A phenylalanine in a loop is the most distinctive residue of this site on a carrier domain-containing protein from Paenibacillus. Beside it runs a helix that displays leucines and isoleucines, with acidic side chains along one edge. The binder is a 71-residue minibinder with three helices, of which the first and third lie against this surface.

Target sequence: MQQKVIEIIAEIKEDPGLLQTLNGASDLTLDAALDSLQIINFILRIEDEFDIEVDFDTFDLEHLKSVDRFAAYVAGLAVR

Starting binder sequence: SNPLMDTAREILDFLGRRVRRRTSDPERLEQFRAVAEEMVALVADAVERGEPRPLDELWSIFARLLRKIRQ

Predicted complex (target, then binder):
């Protein structure tokens, strides 16, 4: 799951170098430099990749503080 | 091309493909078109003003758009 999250980020940024520099501790806004619309784009791609639905009204932005935190959030939705 | 507009276009292309996979109902397709037009107008206004919008404002706008699509 972590690897696929990083792959989607690199695709959105059009920067394959991120596959080598991002890791589980990377902050999606500070380290990956995703802007507001890119974060929305990222979440939508994640929804299709893992067949989940993110509730944008209740989504906690703390989930973006690291790849691992985001992956844990997604894993929780997928297992339900 | 403006990166903000490019990102918005990517989002709308992705959402459009998702909507068309899930429904052929003309009312739903028109609802998506109206929502997409609203999103384009908001992003274009931000571009013309040269103002970056904070994440929470764009998030709120986009959450409203998604609720309309998911209904």
């Amino acid at each position: 799951m972590q690897q696929k999250v990083i792959e989607i980020i690199a695709e959105i940024k059009e920067d394959p170098g991120l596959l080598q520099t991002l890791n589980g501790a990377s902050d999606l806004t500070l380290d990956a430099a995703l802007d507001s619309l890119q974060i929305i784009n990222f979440i939508l791609r994640i929804e299709d990749e893992f067949d989940i639905e993110v509730d944008f009204d209740t989504f906690d932005l703390e989930h973006l503080k690291s790849v691992d935190r985001f992956a844990a959030y997604v894993a929780g939705l997928a297992v339900r | 091309s403006n990166p903000l507009m490019d990102t918005a276009r990517e989002i709308l292309d992705f959402l459009g493909r998702r909507v068309r996979r899930r429904t052929s109902d003309p009312e739903r397709l028109e609802q998506f078109r109206a929502v997409a037009e609203e999103m384009v107008a908001l992003v274009a206004d931000a571009v013309e003003r040269g103002e970056p919008r904070p994440l929470d404002e764009l998030w709120s706008i986009f959450a409203r758009l998604l609720r309309k699509i998911r209904q």

All structures and effects on binding here are computed, not measured, so they may be mistaken. Each variant is made from the template, meaning the best design so far, and is compared with it.

## R18M and R21L

What happens when two arginines in the binder's first helix become hydrophobic, through R18M and R21L? Computed binding goes down sharply. In the template, binder R18 forms salt bridges with target E47 and D48 and a hydrogen bond to the backbone of target L44, while binder R21 also pairs with target D48.

The model cannot place the variant reliably, so its new contacts are unknown. Methionine and leucine offer no charge to this acidic edge, which may explain the drop, but neither mutation can be blamed alone. The starting design remains the template.

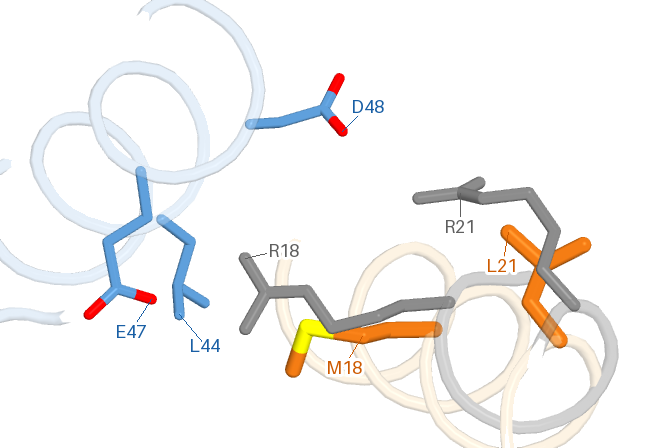
R18M and R21L near target L44, E47 and D48, with old side chains in gray, new ones in orange and target residues in blue. Only one of the repeated predictions is pictured each time, with dashes for its possible hydrogen bonds; the text goes by what most predictions agree on, which may be fewer bonds.

## A8L and F62V

How does the binder fare with a larger side chain in helix 1, A8L, and a smaller one in helix 3, F62V? It ranks about the same. Binder position 8 only grazes target L37, as either alanine or leucine. Binder F62 rests against target I40, L44 and the loop phenylalanine, F56. Valine keeps I40 and F56 but no longer reaches L44, and binder W59 gains contact with target I39.

A smaller hydrophobic residue seems adequate at position 62, at least in this pairing. Neither mutation is carried forward from this variant.

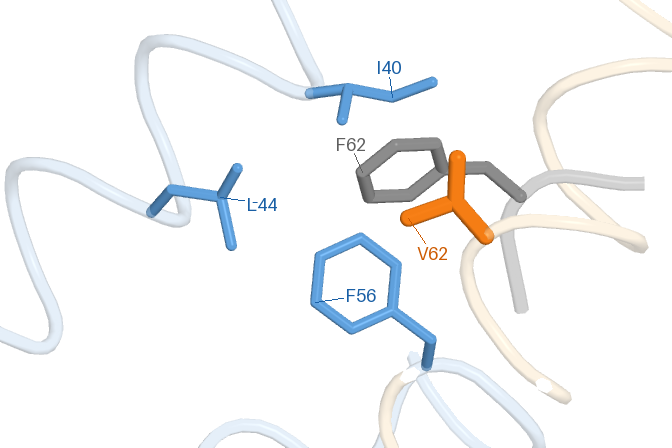
F62V with target I40, L44 and F56.

## E10L

What does E10L, which removes a negative charge from the binder's first helix, do to the complex? It is predicted to destabilize it. Binder E10 sits near the like charge of target E14, but it also hydrogen-bonds to target N41. The variant has no dependable modelled position, though one possibility is that losing the polar contact costs more than relieving the repulsion saves. The template keeps E10.

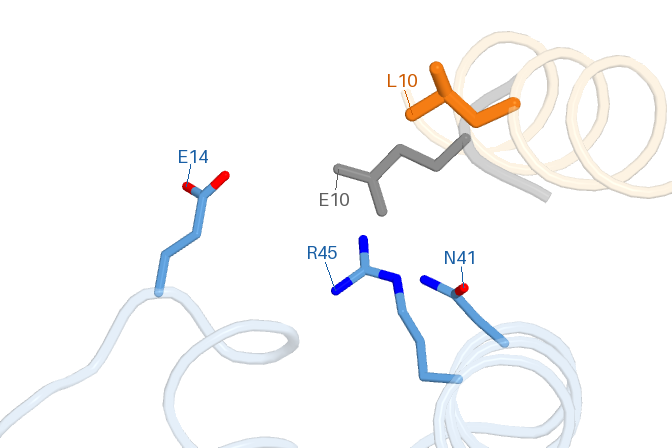
E10L with target E14, N41 and R45.

## R18V and L55P

Where does a variant with R18V in helix 1 and L55P in helix 3 rank? It ranks worse, and the model settles on no clear arrangement for it. Valine cannot make the salt bridges of binder R18, and proline replaces a leucine that nestles against target S36, I39 and L61. Proline also lacks a backbone amide hydrogen and can disturb a helix. Either mutation or both could be responsible, and both are dropped.

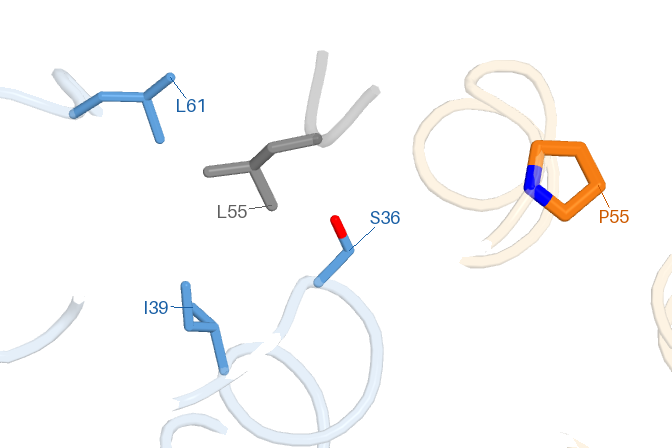
L55P, with the variant laid onto the template's pose, beside target S36, I39 and L61.

## R67Y

How does the model respond to R67Y, near the end of the binder's third helix? It finds the variant less likely to bind. Binder R67 forms a salt bridge with D57 in the target's loop. The variant's placement is too uncertain to interpret, but tyrosine is uncharged, so the missing ion pair is a plausible cause. R67 stays.

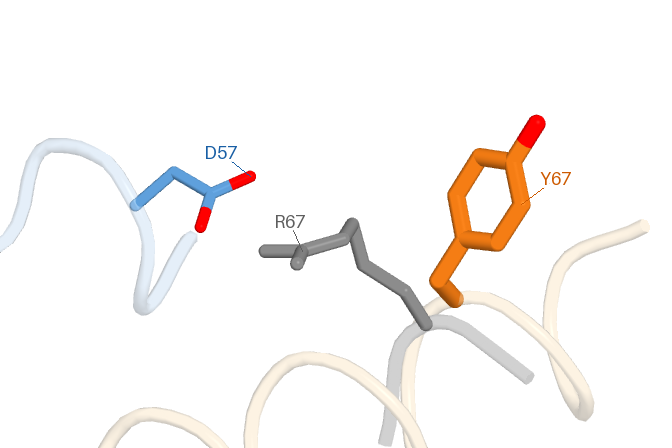
R67Y beside target D57.

## F62V and L66Q

What follows when F62V is paired with L66Q, one turn further along the binder's third helix? The pair is predicted to stabilize the complex. Binder V62 again touches target I40 and F56 and gives up L44. Binder L66 has only a nonpolar contact with target F56, whereas glutamine stays against that residue and adds hydrogen bonds to the backbone of target V54 and F56.

Helix 1 adjusts too. Binder I11 gains contact with target L44, and binder R18 lies closer against target E47. Binder T7 leaves target Q38, binder E10 moves away from target E14, and binder R21 loses its salt bridge to target D48.

Loops often leave backbone groups free to pair with a side-chain amide, which makes Q66 an appealing explanation, although it is not tested alone. This variant becomes the template.

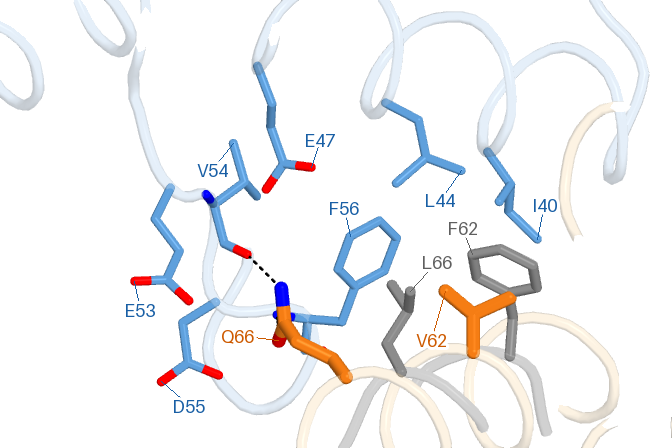
L66Q and F62V with target I40, L44, E47 and the stretch from E53 to F56.

## A8I

What is the effect of A8I, on its own, in the binder's first helix? Computed binding goes down. Alanine brushes target L37, while isoleucine makes no lasting contact with the target. So small a change in contacts does not explain the result, particularly as leucine is tolerated here alongside F62V. The template keeps A8.

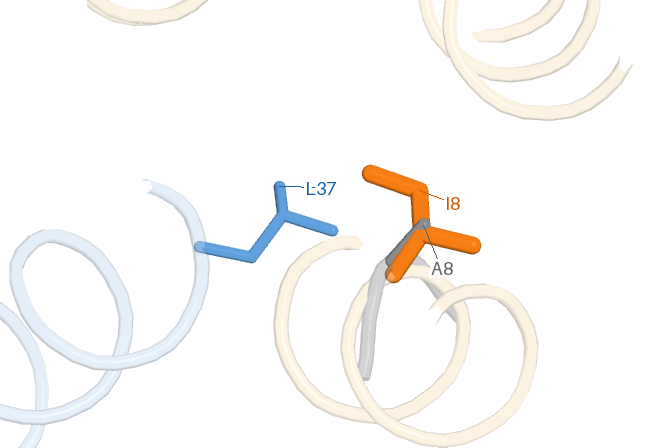
A8I near target L37.

## W59Q and R70V

How do W59Q and R70V, both in the binder's third helix, affect the ranking? The variant ranks worse. Binder W59 lies among target I40, I43, F56 and F59 and hydrogen-bonds to the backbone of F56. Glutamine preserves that bond but none of the hydrophobic packing. Binder R70 pairs with target E53 and D55, while valine finds no regular partner.

New contacts form between binder L58 and target S36, and between binder Q66 and target E47. They apparently do not make up for the combined loss of ring and charge, and the template is unchanged.

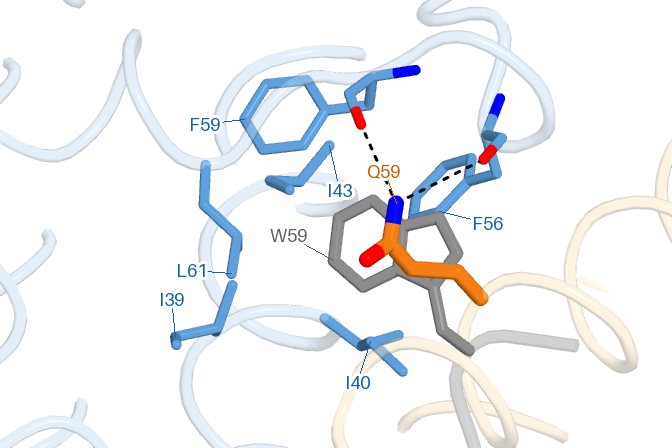
W59Q among target I39, I40, I43, F56, F59 and L61.

## T7F

What does an aromatic ring in the binder's first helix do, when introduced by T7F? By the model, it makes the design less likely to bind. Binder T7 touches target L37, and phenylalanine reaches target I40 as well. However, binder I11 loses target L37 and N41, and binder L55 loses target L61, though binder Q66 gains a hydrogen bond to target E47. The ring may win its contact by displacing a well-seated neighbor. T7 is retained.

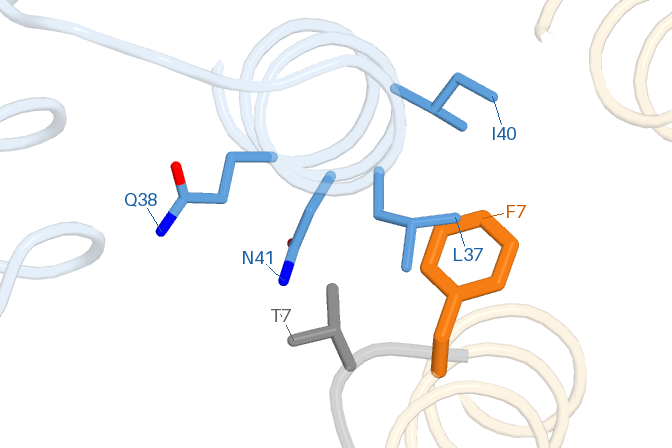
T7F with target L37, Q38, I40 and N41.

## I11K

How does the complex respond to I11K, in the middle of the binder's first helix? The mutation is predicted to destabilize it severely. Binder I11 is seated against L37, I40, N41 and L44 on the target helix. No trustworthy complex emerges with lysine, probably because this largely nonpolar surface offers little to compensate for burying a charge. The template keeps I11.

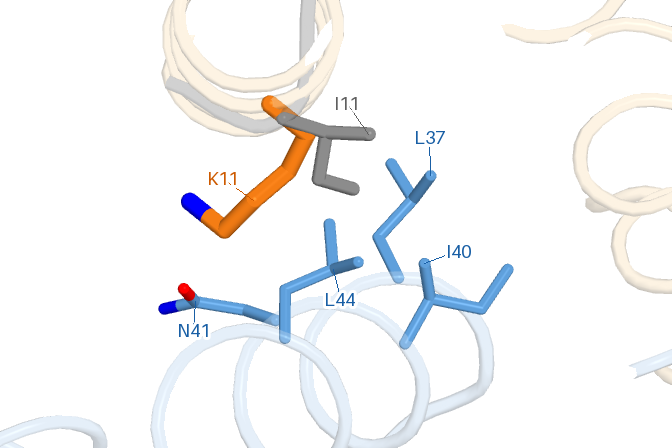
I11K with target L37, I40, N41 and L44.

## R18A

What happens when R18A trims a long side chain in helix 1 to a methyl group? Computed binding is essentially unchanged. Alanine gives up the salt bridges to target E47 and D48 and the hydrogen bond to the backbone of target L44.

Meanwhile, binder Q66 and R70 both pick up target E47, and R70 takes over from Q66 at the backbone of target V54. Binder I11 loses target L44, and binder A63 loses target F56. The rearranged polar contacts may offset the losses. With no gain, the template keeps R18.

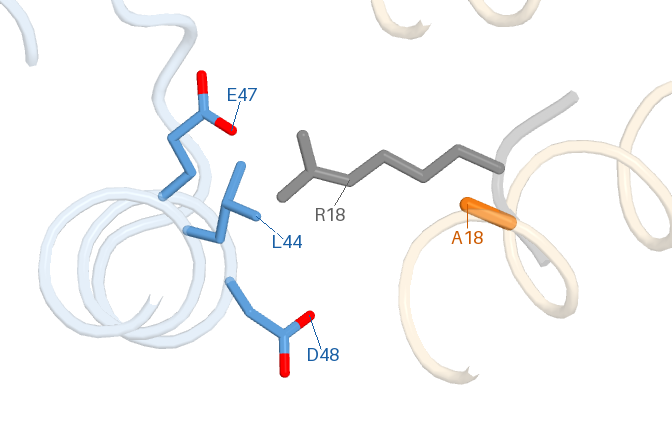
R18A with target L44, E47 and D48.

## L4Q

Where does L4Q, a polar mutation near the start of the binder's first helix, place the design? It ranks far better. Leucine and glutamine both lie against target L37, and the only added contact is closer packing of binder E10 with target N41.

These contacts do not account for so large a change. Glutamine might suit a partly exposed position at the rim, touching the target with its methylene groups while its amide stays in water. This variant is the new template.

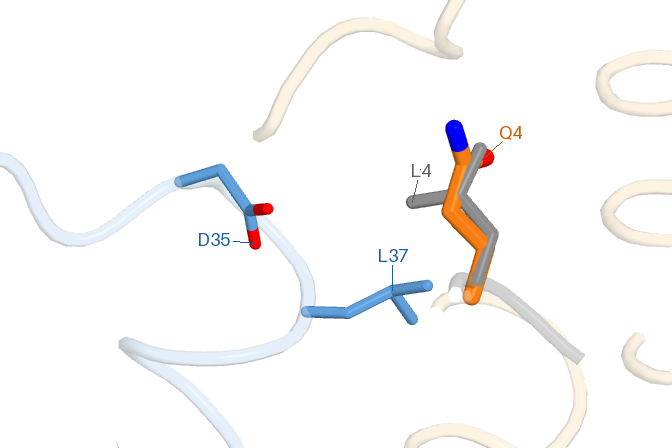
L4Q near target D35 and L37.

## R53V

What comes of R53V, in the loop leading into the binder's third helix? Computed binding goes up. Arginine only skims target S36. With valine, the binder backbone hydrogen-bonds to target S36 and the side chain meets target L37.

Nearby, binder L58 gains contact with target S36 and I40, while binder L55 loses its backbone hydrogen bond to target S36 and its contacts with target I40 and L61. A compact nonpolar residue seems to help the loop settle against the start of the target helix. R53V joins the template.

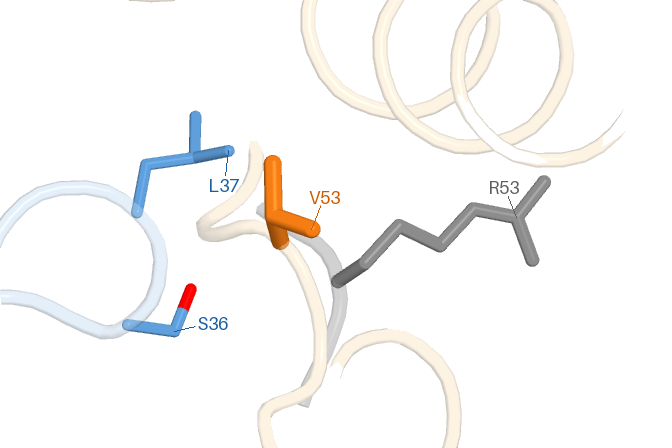
R53V with target S36 and L37.

## A44S

What does adding a hydroxyl group to the binder's second helix, through A44S, do to the ranking? It leaves it about level. Neither alanine nor serine holds a contact with the target, which fits the lack of effect. The mutation is not carried forward.

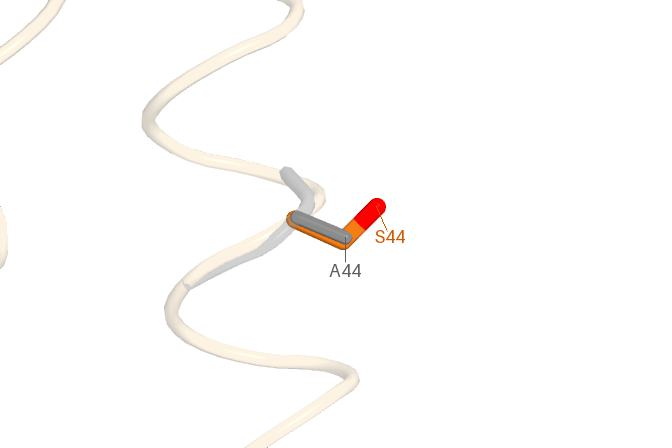
A44S, with no target residue close enough to be drawn.

## V43L and R70A

How does V43L in helix 2 combine with R70A in helix 3? The variant is much less likely to bind, by the model. Binder position 43 touches target L37 with either side chain, but alanine at position 70 forfeits the salt bridges to target E53 and D55. Binder V53 also loses target L37, while binder L55 gains target L61 and binder Q66 gains a hydrogen bond to target E47.

The lost charge may matter, and the larger leucine may crowd binder V53, but this variant cannot separate the two. Neither mutation is kept.

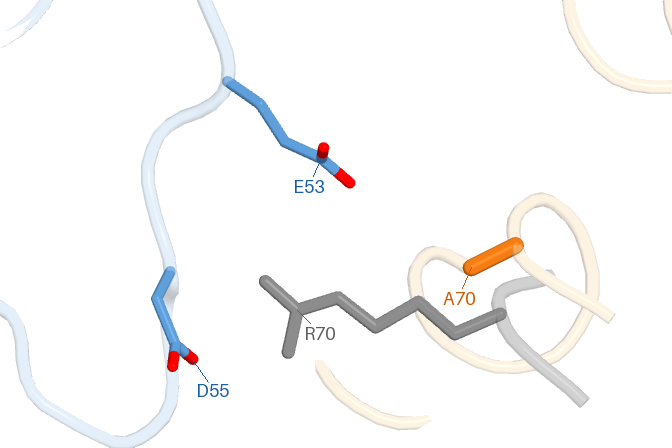
R70A with target E53 and D55.

## R18A with Q4 and V53 in place

What does R18A do now that the template also carries L4Q and R53V? Here it is predicted to destabilize the complex. Alanine again loses the arginine's contacts with target L44, E47 and D48, and binder F14 also loses target D48. Binder R70 gains a salt bridge to target E47 and lies against target E53, but lets go of target D55. Binder L55 gains target L61.

Compensation may be less complete in this setting. A mutation that is neutral in one template can be costly in another, and R18 stays.

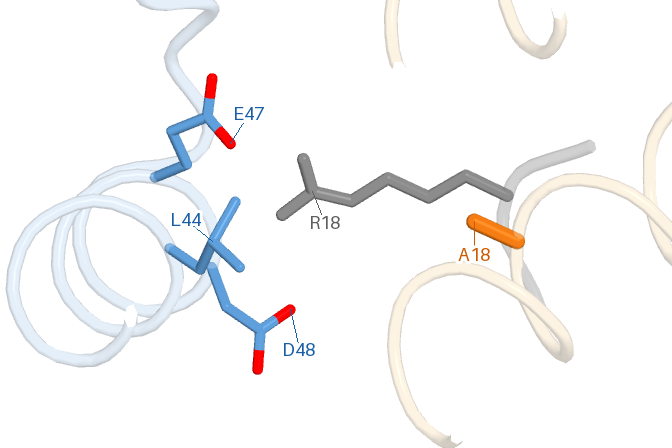
R18A beside target L44, E47 and D48.

## E10K and A63V

What results from reversing a charge in helix 1 with E10K, together with A63V in helix 3? Computed binding holds roughly steady. In this template, binder E10 hydrogen-bonds to target N41 and forms a salt bridge with target R45, whereas lysine scarcely reaches N41. Binder V63 keeps alanine's contact with target F56 and adds target D57. Binder R18 sits less closely against target E47.

A loss and a gain may cancel, or both mutations may matter little. The template stays as it is.

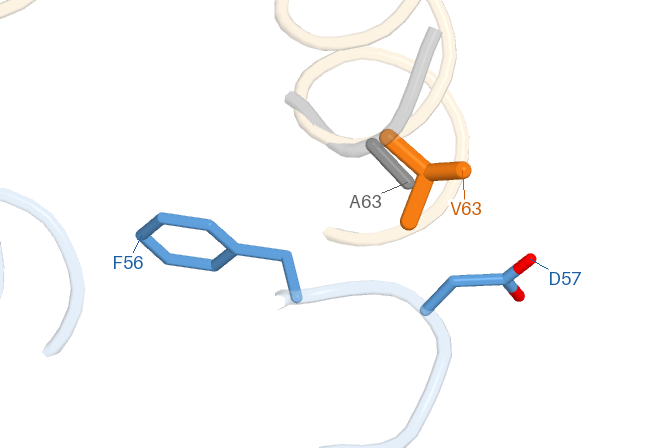
A63V with target F56 and D57.

## What this target wants from a binder

The best design carries L4Q, R53V, F62V and L66Q. It ranks far better than the starting design, and the model is confident of its interface.

Final binder sequence: SNPQMDTAREILDFLGRRVRRRTSDPERLEQFRAVAEEMVALVADAVERGEPVPLDELWSIVARLQRKIRQ

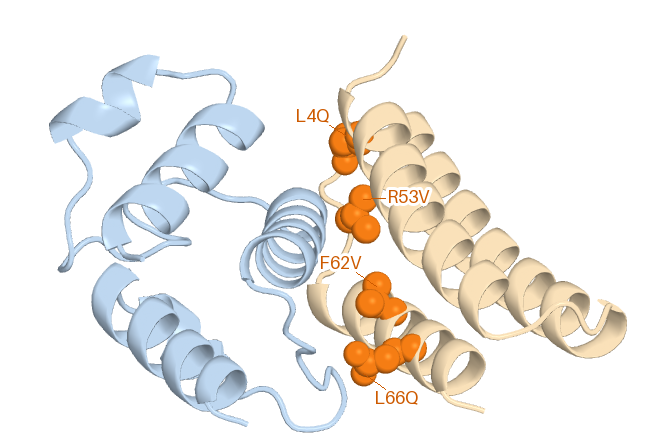
The whole final complex, with the target in pale blue, the binder in pale orange and the side chains that differ from the start as orange spheres.

The predictions favor a hydrophobic center over target L37, I40, I43, L44 and F56. Binder I11 and W59 sit at its heart, supported by F14, L15, L58 and a nonpolar residue at position 62, where valine is enough. Around target L37, they favor modest side chains on the binder: glutamine at 4, threonine at 7, alanine at 8 and valine at 53.

Around that center, the favored design matches the target's polar groups. Binder Q66 and W59 hydrogen-bond to the backbone of the target loop, and binder E10 meets target N41 and R45. Arginines line the acidic edge, with binder R18 facing target E47 and D48, binder R67 facing target D57, and binder R70 facing target E53 and D55.

The predictions argue against a lysine at binder position 11, an aromatic ring at 7, isoleucine at 8 or leucine at 10, and generally against making those arginines neutral. Proline at 55 and glutamine at 59 also look best avoided, though each is seen only alongside another mutation.